Minibinder design against methyl-coenzyme M reductase subunit D

A histidine set between two prolines marked this site on methyl-coenzyme M reductase subunit D from Euryarchaeota, a surface made mostly of loops. All structures and outcomes here were computational predictions, untested by experiment.

Target sequence: MTDAIYPQVRIVSARFLRPDTVEQLLNRLVQVGGIRRMSINGPSLPATVPYGPARGKPNPHPDRKAIRVGNQDVQLQVQVGTIILELEDESYIPAIGEAVDEVFAEKDFSCTVQQGRYMKTRPSMSDYARYGPDADREILGIVDPRRKDGPVIIQGTK

Starting binder, 66 residues: SKKELTVKTDDKDAFLYIDEDDILYIQSYEFGTRTVTFTLTDSDGNSKTYEIEVDGGKLYEIDVNQ

Structure prediction before any mutation:
Amino acid sequence: MTDAIYPQVRIVSARFLRPDTVEQLLNRLVQVGGIRRMSINGPSLPATVPYGPARGKPNPHPDRKAIRVGNQDVQLQVQVGTIILELEDESYIPAIGEAVDEVFAEKDFSCTVQQGRYMKTRPSMSDYARYGPDADREILGIVDPRRKDGPVIIQGTK
Amino acid sequence: SKKELTVKTDDKDAFLYIDEDDILYIQSYEFGTRTVTFTLTDSDGNSKTYEIEVDGGKLYEIDVNQ
Repeated sequence: MTDAIYPQVRIVSARFLRPDTVEQLLNRLVQVGGIRRMSINGPSLPATVPYGPARGKPNPHPDRKAIRVGNQDVQLQVQVGTIILELEDESYIPAIGEAVDEVFAEKDFSCTVQQGRYMKTRPSMSDYARYGPDADREILGIVDPRRKDGPVIIQGTK
Repeated sequence: SKKELTVKTDDKDAFLYIDEDDILYIQSYEFGTRTVTFTLTDSDGNSKTYEIEVDGGKLYEIDVNQ
């Protein structure tokens, strides 16, 4: 039996986004509805500097900041350059595009929206070797579908 | 006497910060490799302007007393 296929889109920014822009964009996307999962992706922002002359010091980067998306507090752990959405169906894609256009209307850079397959829909063999019985949860990030707080937000640092 | 360094830049797409141990942190919000220009000023008002080539998204940590 094949699993149901949910469409995915990738929102690619022309530069890394500051936390206020990420907050604005994610809230507009949640308002569109139809989002099953959301991933924000970019270079890691670890809590402490891992190497070099600042090793062990707290990371002073201002993008290590909590933002509020709907009723969720999200501690940013990445400098966001790409956002991936899994949608209930393709009918939400035009509204997603409009939400992106509205957020970036007054910015001096743009985002593009691309449809494709970006998130795993099932664990690979190497994922099962790494995570064992927990691979579905660790890779897919699927939580209770009756959740009222909005979509699960995964950060691409795992 | 103790001297504290400060950093200033007109580059709107760069993060720059210098901590109390004189570690300078630099990151570009733009993709690709580019030059970031900044000025270090000591507590006596002496200033010097520097340039550094950085890759976007990479955090640089520089001990300025090195």

The binder laid its strands against the target's Pro60, His61 and Pro62, while its loops reached the stretch from Ser13 to Arg18. Each variant was made from the best design so far, its parent, and compared with it.

G57Y replaced a binder loop glycine that grazed the target's Phe16, Pro43 and Gln79. With tyrosine present, the predicted hold loosened. The variant could not be placed reliably, but a large ring may have crowded this spot or strained the loop.

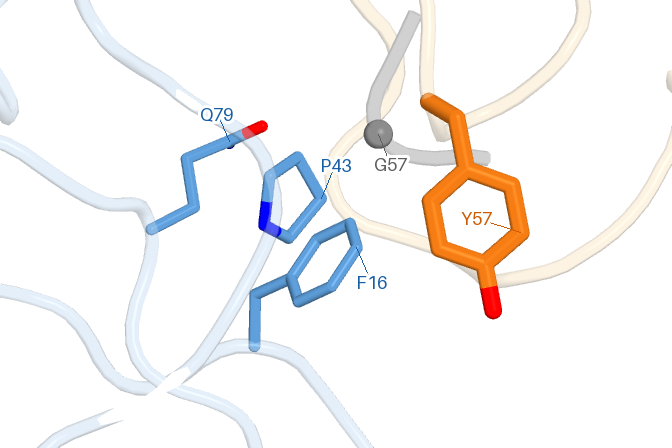
G57Y near target Phe16, Pro43 and Gln79, with the old residue gray, the new one orange and the target blue. The close-ups each come from a single predicted structure, whose polar contacts are dashed; some don't hold up in repeat predictions, and the text doesn't count them.

Y17F+I23F changed the binder's Tyr17, which rested on target Pro60, and Ile23, which rested on Pro53. Predicted affinity fell. The binding geometry was uncertain, and the lost hydroxyl could not be separated from the added bulk.

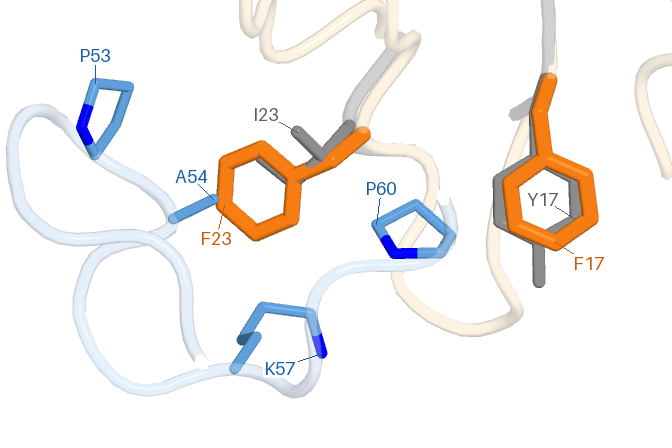
Y17F+I23F with target Pro53, Ala54, Lys57 and Pro60.

I23P+F31Y altered the same isoleucine along with binder Phe31, which covered the target's Ser13 through Phe16. The variant was predicted to bind less well than the parent and had no dependable placement. Proline removes a backbone hydrogen-bond donor and could have disturbed the strand, though the tyrosine may also have contributed.

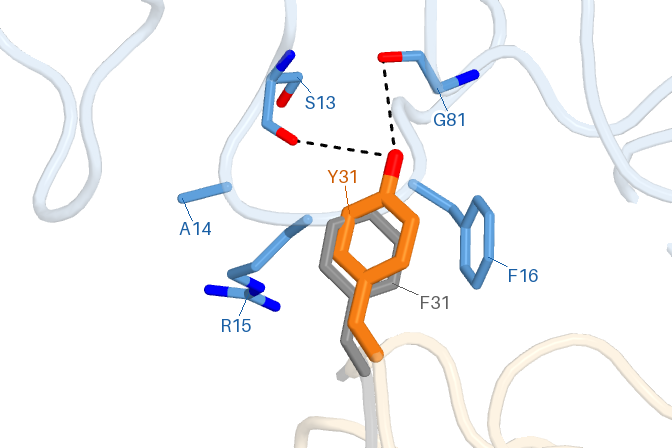
F31Y with target Ser13, Ala14, Arg15 and Phe16.

Y29K replaced a binder tyrosine that lay against the target's Phe16, Arg18, His61, Asp63 and Gln79, hydrogen-bonded to that aspartate, and paired its backbone with Phe16. The model suggested lower affinity and left the arrangement unresolved. A flexible, charged lysine probably could not replace a ring bridging two target loops.

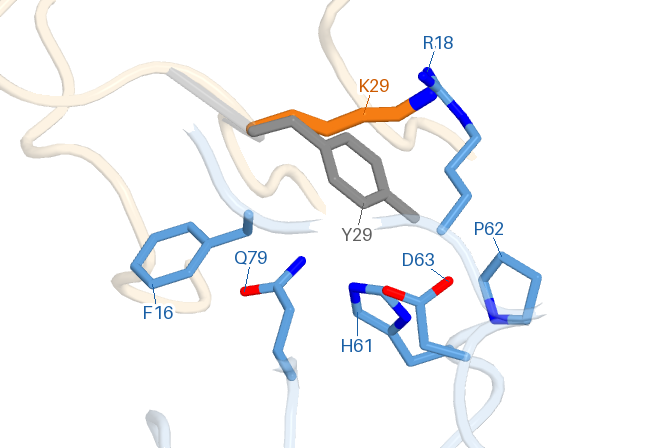
Y29K laid onto the parent's pose, with target Phe16, Arg18, His61 and Asp63.

Y25I+S28A changed binder Tyr25, seated on the target's Ala54 and Pro60, and Ser28, which brushed Phe16. The computed grip weakened, and no trustworthy complex emerged. Isoleucine may have lacked the ring's reach, but its effect was not isolated.

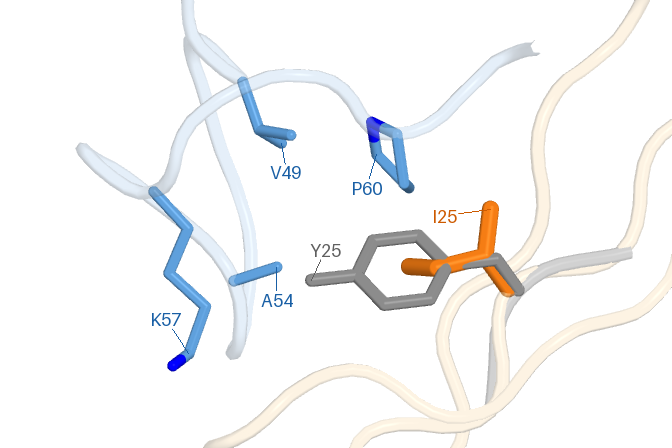
Y25I laid onto the parent's pose, with target Val49, Ala54, Lys57 and Pro60.

K12N+F15R replaced binder Lys12, whose backbone hydrogen-bonded to target Arg18, and Phe15, which covered Pro60, His61 and Pro62. Modelled affinity dropped, with the binder's position left in doubt. Since a backbone bond can survive a side-chain change, putting a charge against the prolines seemed the likelier cause.

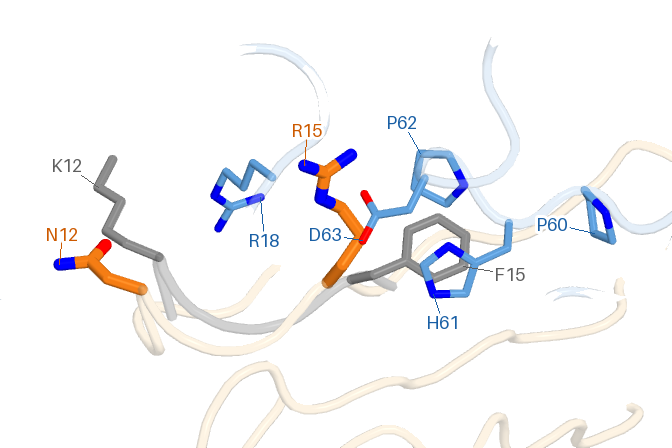
K12N+F15R with target Arg18, Pro60, His61 and Pro62.

F15L+Y25I exchanged both of those binder rings around target Pro60 for aliphatic side chains. Predicted binding was far inferior to the parent's, again without a reliable geometry. Aromatic faces stack well on proline, so hydrophobicity alone may have been insufficient, although neither substitution was tested singly.

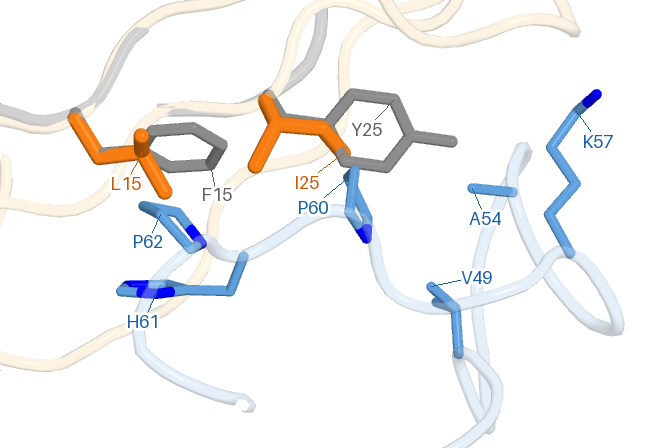
F15L+Y25I laid onto the parent's pose, with target Ala54, Pro60, His61 and Pro62.

D21N+L59I changed binder Asp21, salt-bridged to target Lys57, and Leu59, in slight contact with Asn59 and His61. The calculations put affinity lower and did not settle on a placement. Neutral asparagine cannot form that salt bridge, a plausible cost, though the isoleucine could have shared the blame.

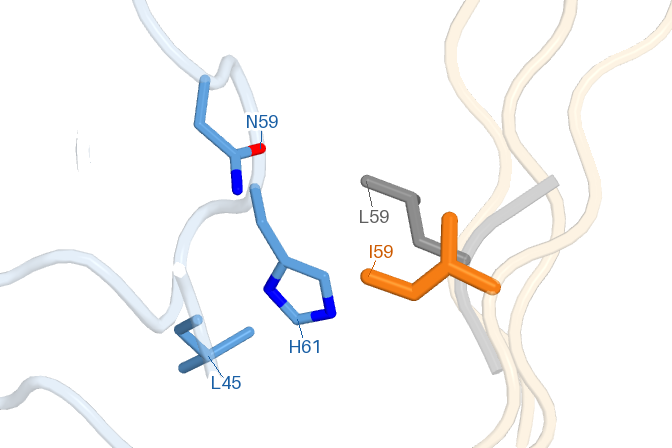
L59I with target Leu45, Asn59 and His61.

D63N neutralized the binder's own Asp63, which leaned on target Pro53. The predicted hold stayed about the same, and the parent was retained. Asn63 only skimmed Pro53, while binder Ile23 picked up contact with Ala54 and Lys57. The charge here appeared to matter little.

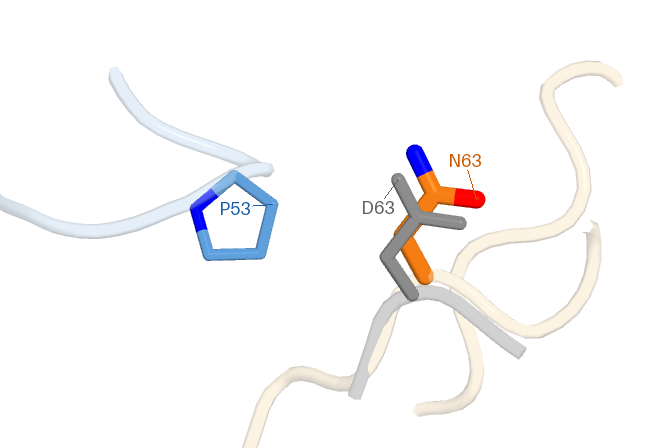
D63N beside target Pro53.

E20K+D22N replaced two acidic binder residues, neither in steady contact with the target. Predicted affinity rose, and this variant became the parent. The new residues also stayed clear of the target, although binder Tyr29 gained contact with Arg15. Direct contacts did not explain the improvement; easing repulsion within the acidic run from Asp19 to Asp22 may have steadied the turn.

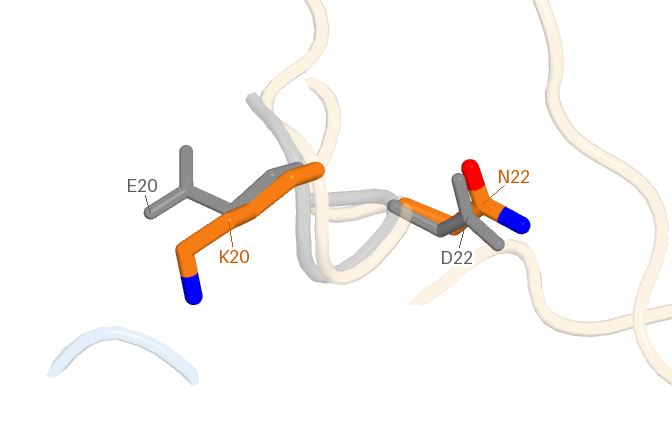
E20K+D22N, with no target residue close enough to be drawn.

I23L changed a binder isoleucine that, in the new parent, only lightly met the target's Pro53, Ala54 and Lys57. The variant was modelled as a weaker binder. Leucine sat more firmly on those residues, but binder Tyr29 lost target Gln79 and binder Asp63 lost Pro53. A closer local fit may have come at the expense of the wider interface.

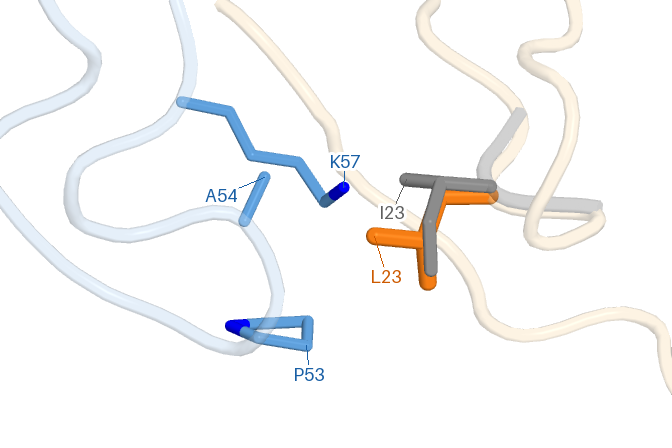
I23L with target Pro53, Ala54 and Lys57.

Q27S shortened a binder glutamine that lay against target His61 and hydrogen-bonded to both His61 and Gln79. The model suggested much higher affinity, and the substitution was carried forward. Serine kept only the hydrogen bond to His61. Fewer contacts would not by themselves explain the gain, but the short side chain may have relieved crowding and had less flexibility to lose on binding.

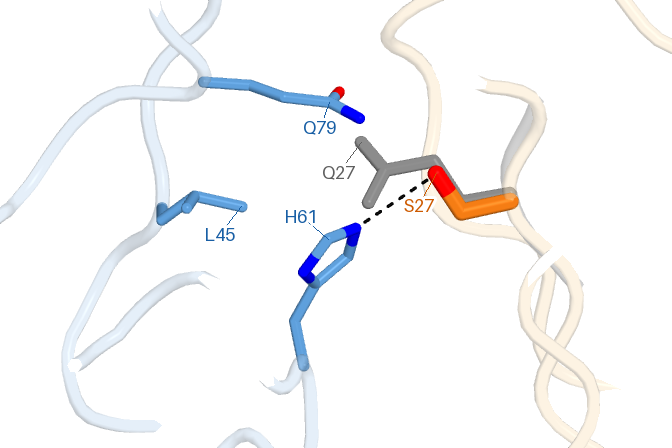
Q27S with target Leu45, His61 and Gln79.

S27D+G57R replaced that serine, bonded to target His61, and the binder glycine near Phe16, Pro43 and Gln79. With both present, the predicted hold loosened sharply and the complex was poorly defined. Burying a carboxylate could have been costly, as could arginine's bulk, echoing G57Y.

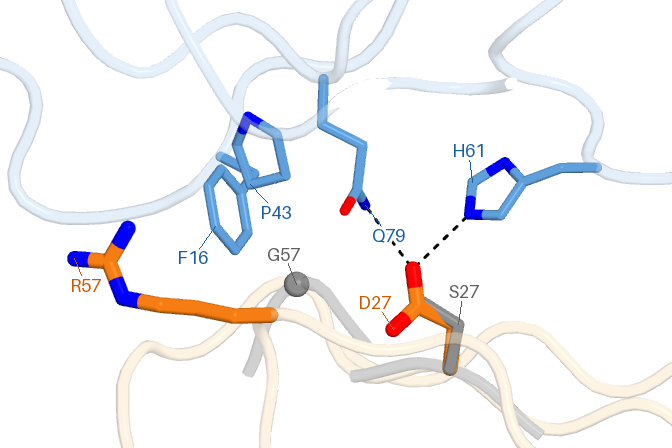
S27D+G57R with target Phe16, Pro43, His61 and Gln79.

Y25E put an acid in place of the binder ring on target Ala54 and Pro60. Computed affinity fell steeply. Glutamate still reached Pro60 but lost Ala54, and new contacts from binder Ile23 to Ala54 and binder Glu61 to Pro53 did not compensate. This nonpolar patch seemed to need a broad, uncharged face, consistent with both variants containing Y25I.

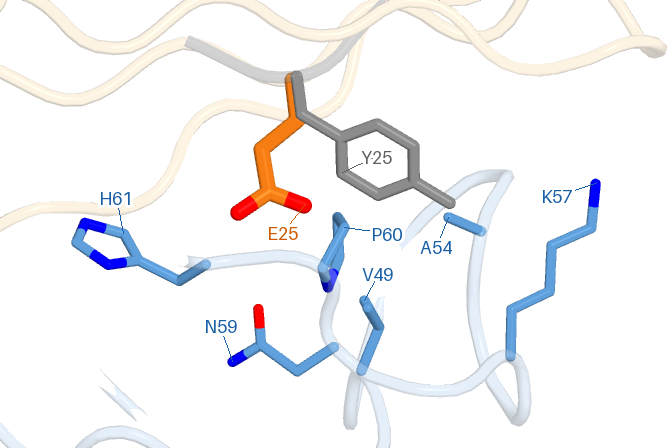
Y25E with target Val49, Ala54, Lys57 and Pro60.

Y29A removed the binder ring that met the target's Phe16, Arg18, His61 and Asp63. Predicted binding was far poorer than the parent's. Only the backbone hydrogen bond to Phe16 remained, and the binder shifted on the target. Taken with Y29K, this suggested that the tyrosine side chain anchored the binder's orientation.

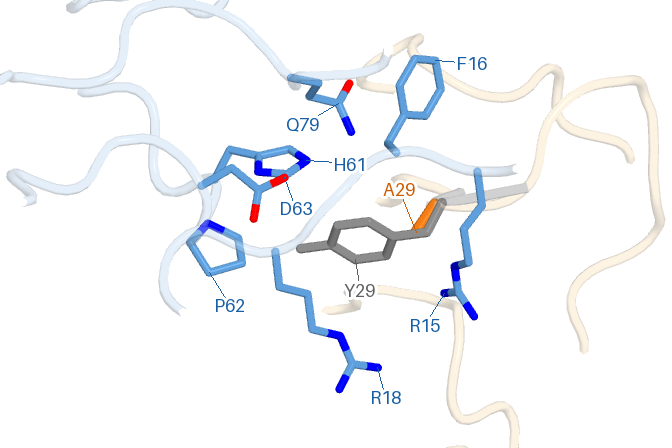
Y29A with target Phe16, Arg18, His61 and Asp63.

D13W replaced a binder aspartate salt-bridged to target Arg15. The model left affinity roughly where it was, and the substitution was not kept. Tryptophan lay against Arg15 and Phe109, binder Lys12 formed a salt bridge with target Asp108, and binder Glu30 met Arg15. These gains apparently just offset the lost ion pair.

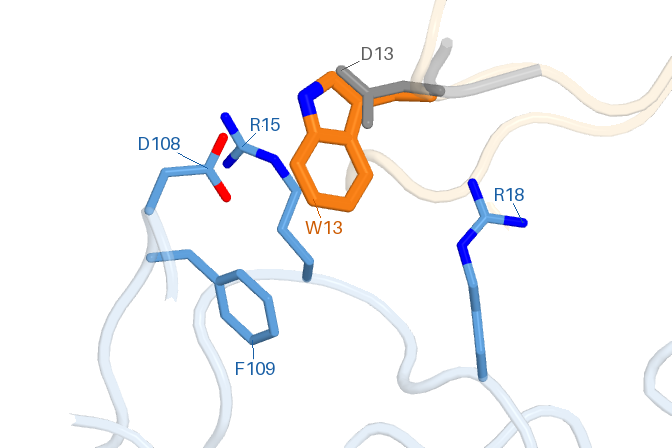
D13W with target Arg15, Arg18, Asp108 and Phe109.

The best design was E20K+D22N+Q27S. It was predicted to bind far better than the starting binder, with a confidently modelled interface.

Final sequence: SKKELTVKTDDKDAFLYIDKDNILYISSYEFGTRTVTFTLTDSDGNSKTYEIEVDGGKLYEIDVNQ

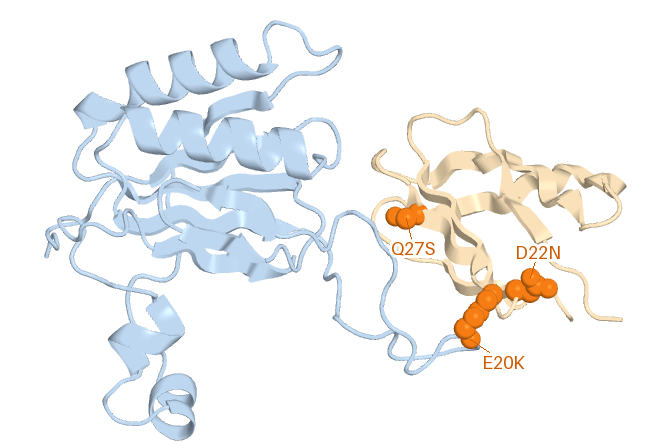
The final complex, with the target pale blue, the binder pale orange and the substituted side chains as orange spheres.

The predictions favored a binder that covered the target's loops with aromatic rings. The clearest cases were Tyr29, spanning target Phe16, Arg18, His61 and Asp63, and Tyr25, on Ala54 and Pro60. Binder Phe15 and Tyr17 by the prolines and Phe31 over Ser13 to Phe16 completed that cover, though they were changed only in pairs. Among these rings, the models preferred a small, neutral hydrogen-bonding side chain, Ser27, facing target His61.

At the edges, the favored design kept binder Asp19 and Asp21 paired with target Lys57, while neighboring positions 20 and 22, changed together, did better without acids. Binder position 13 accepted aspartate or tryptophan, and position 63 aspartate or asparagine. The predictions argued against trading the central rings for charged or small side chains, putting bulk in place of binder Gly57, or replacing Ile23 merely to add contact.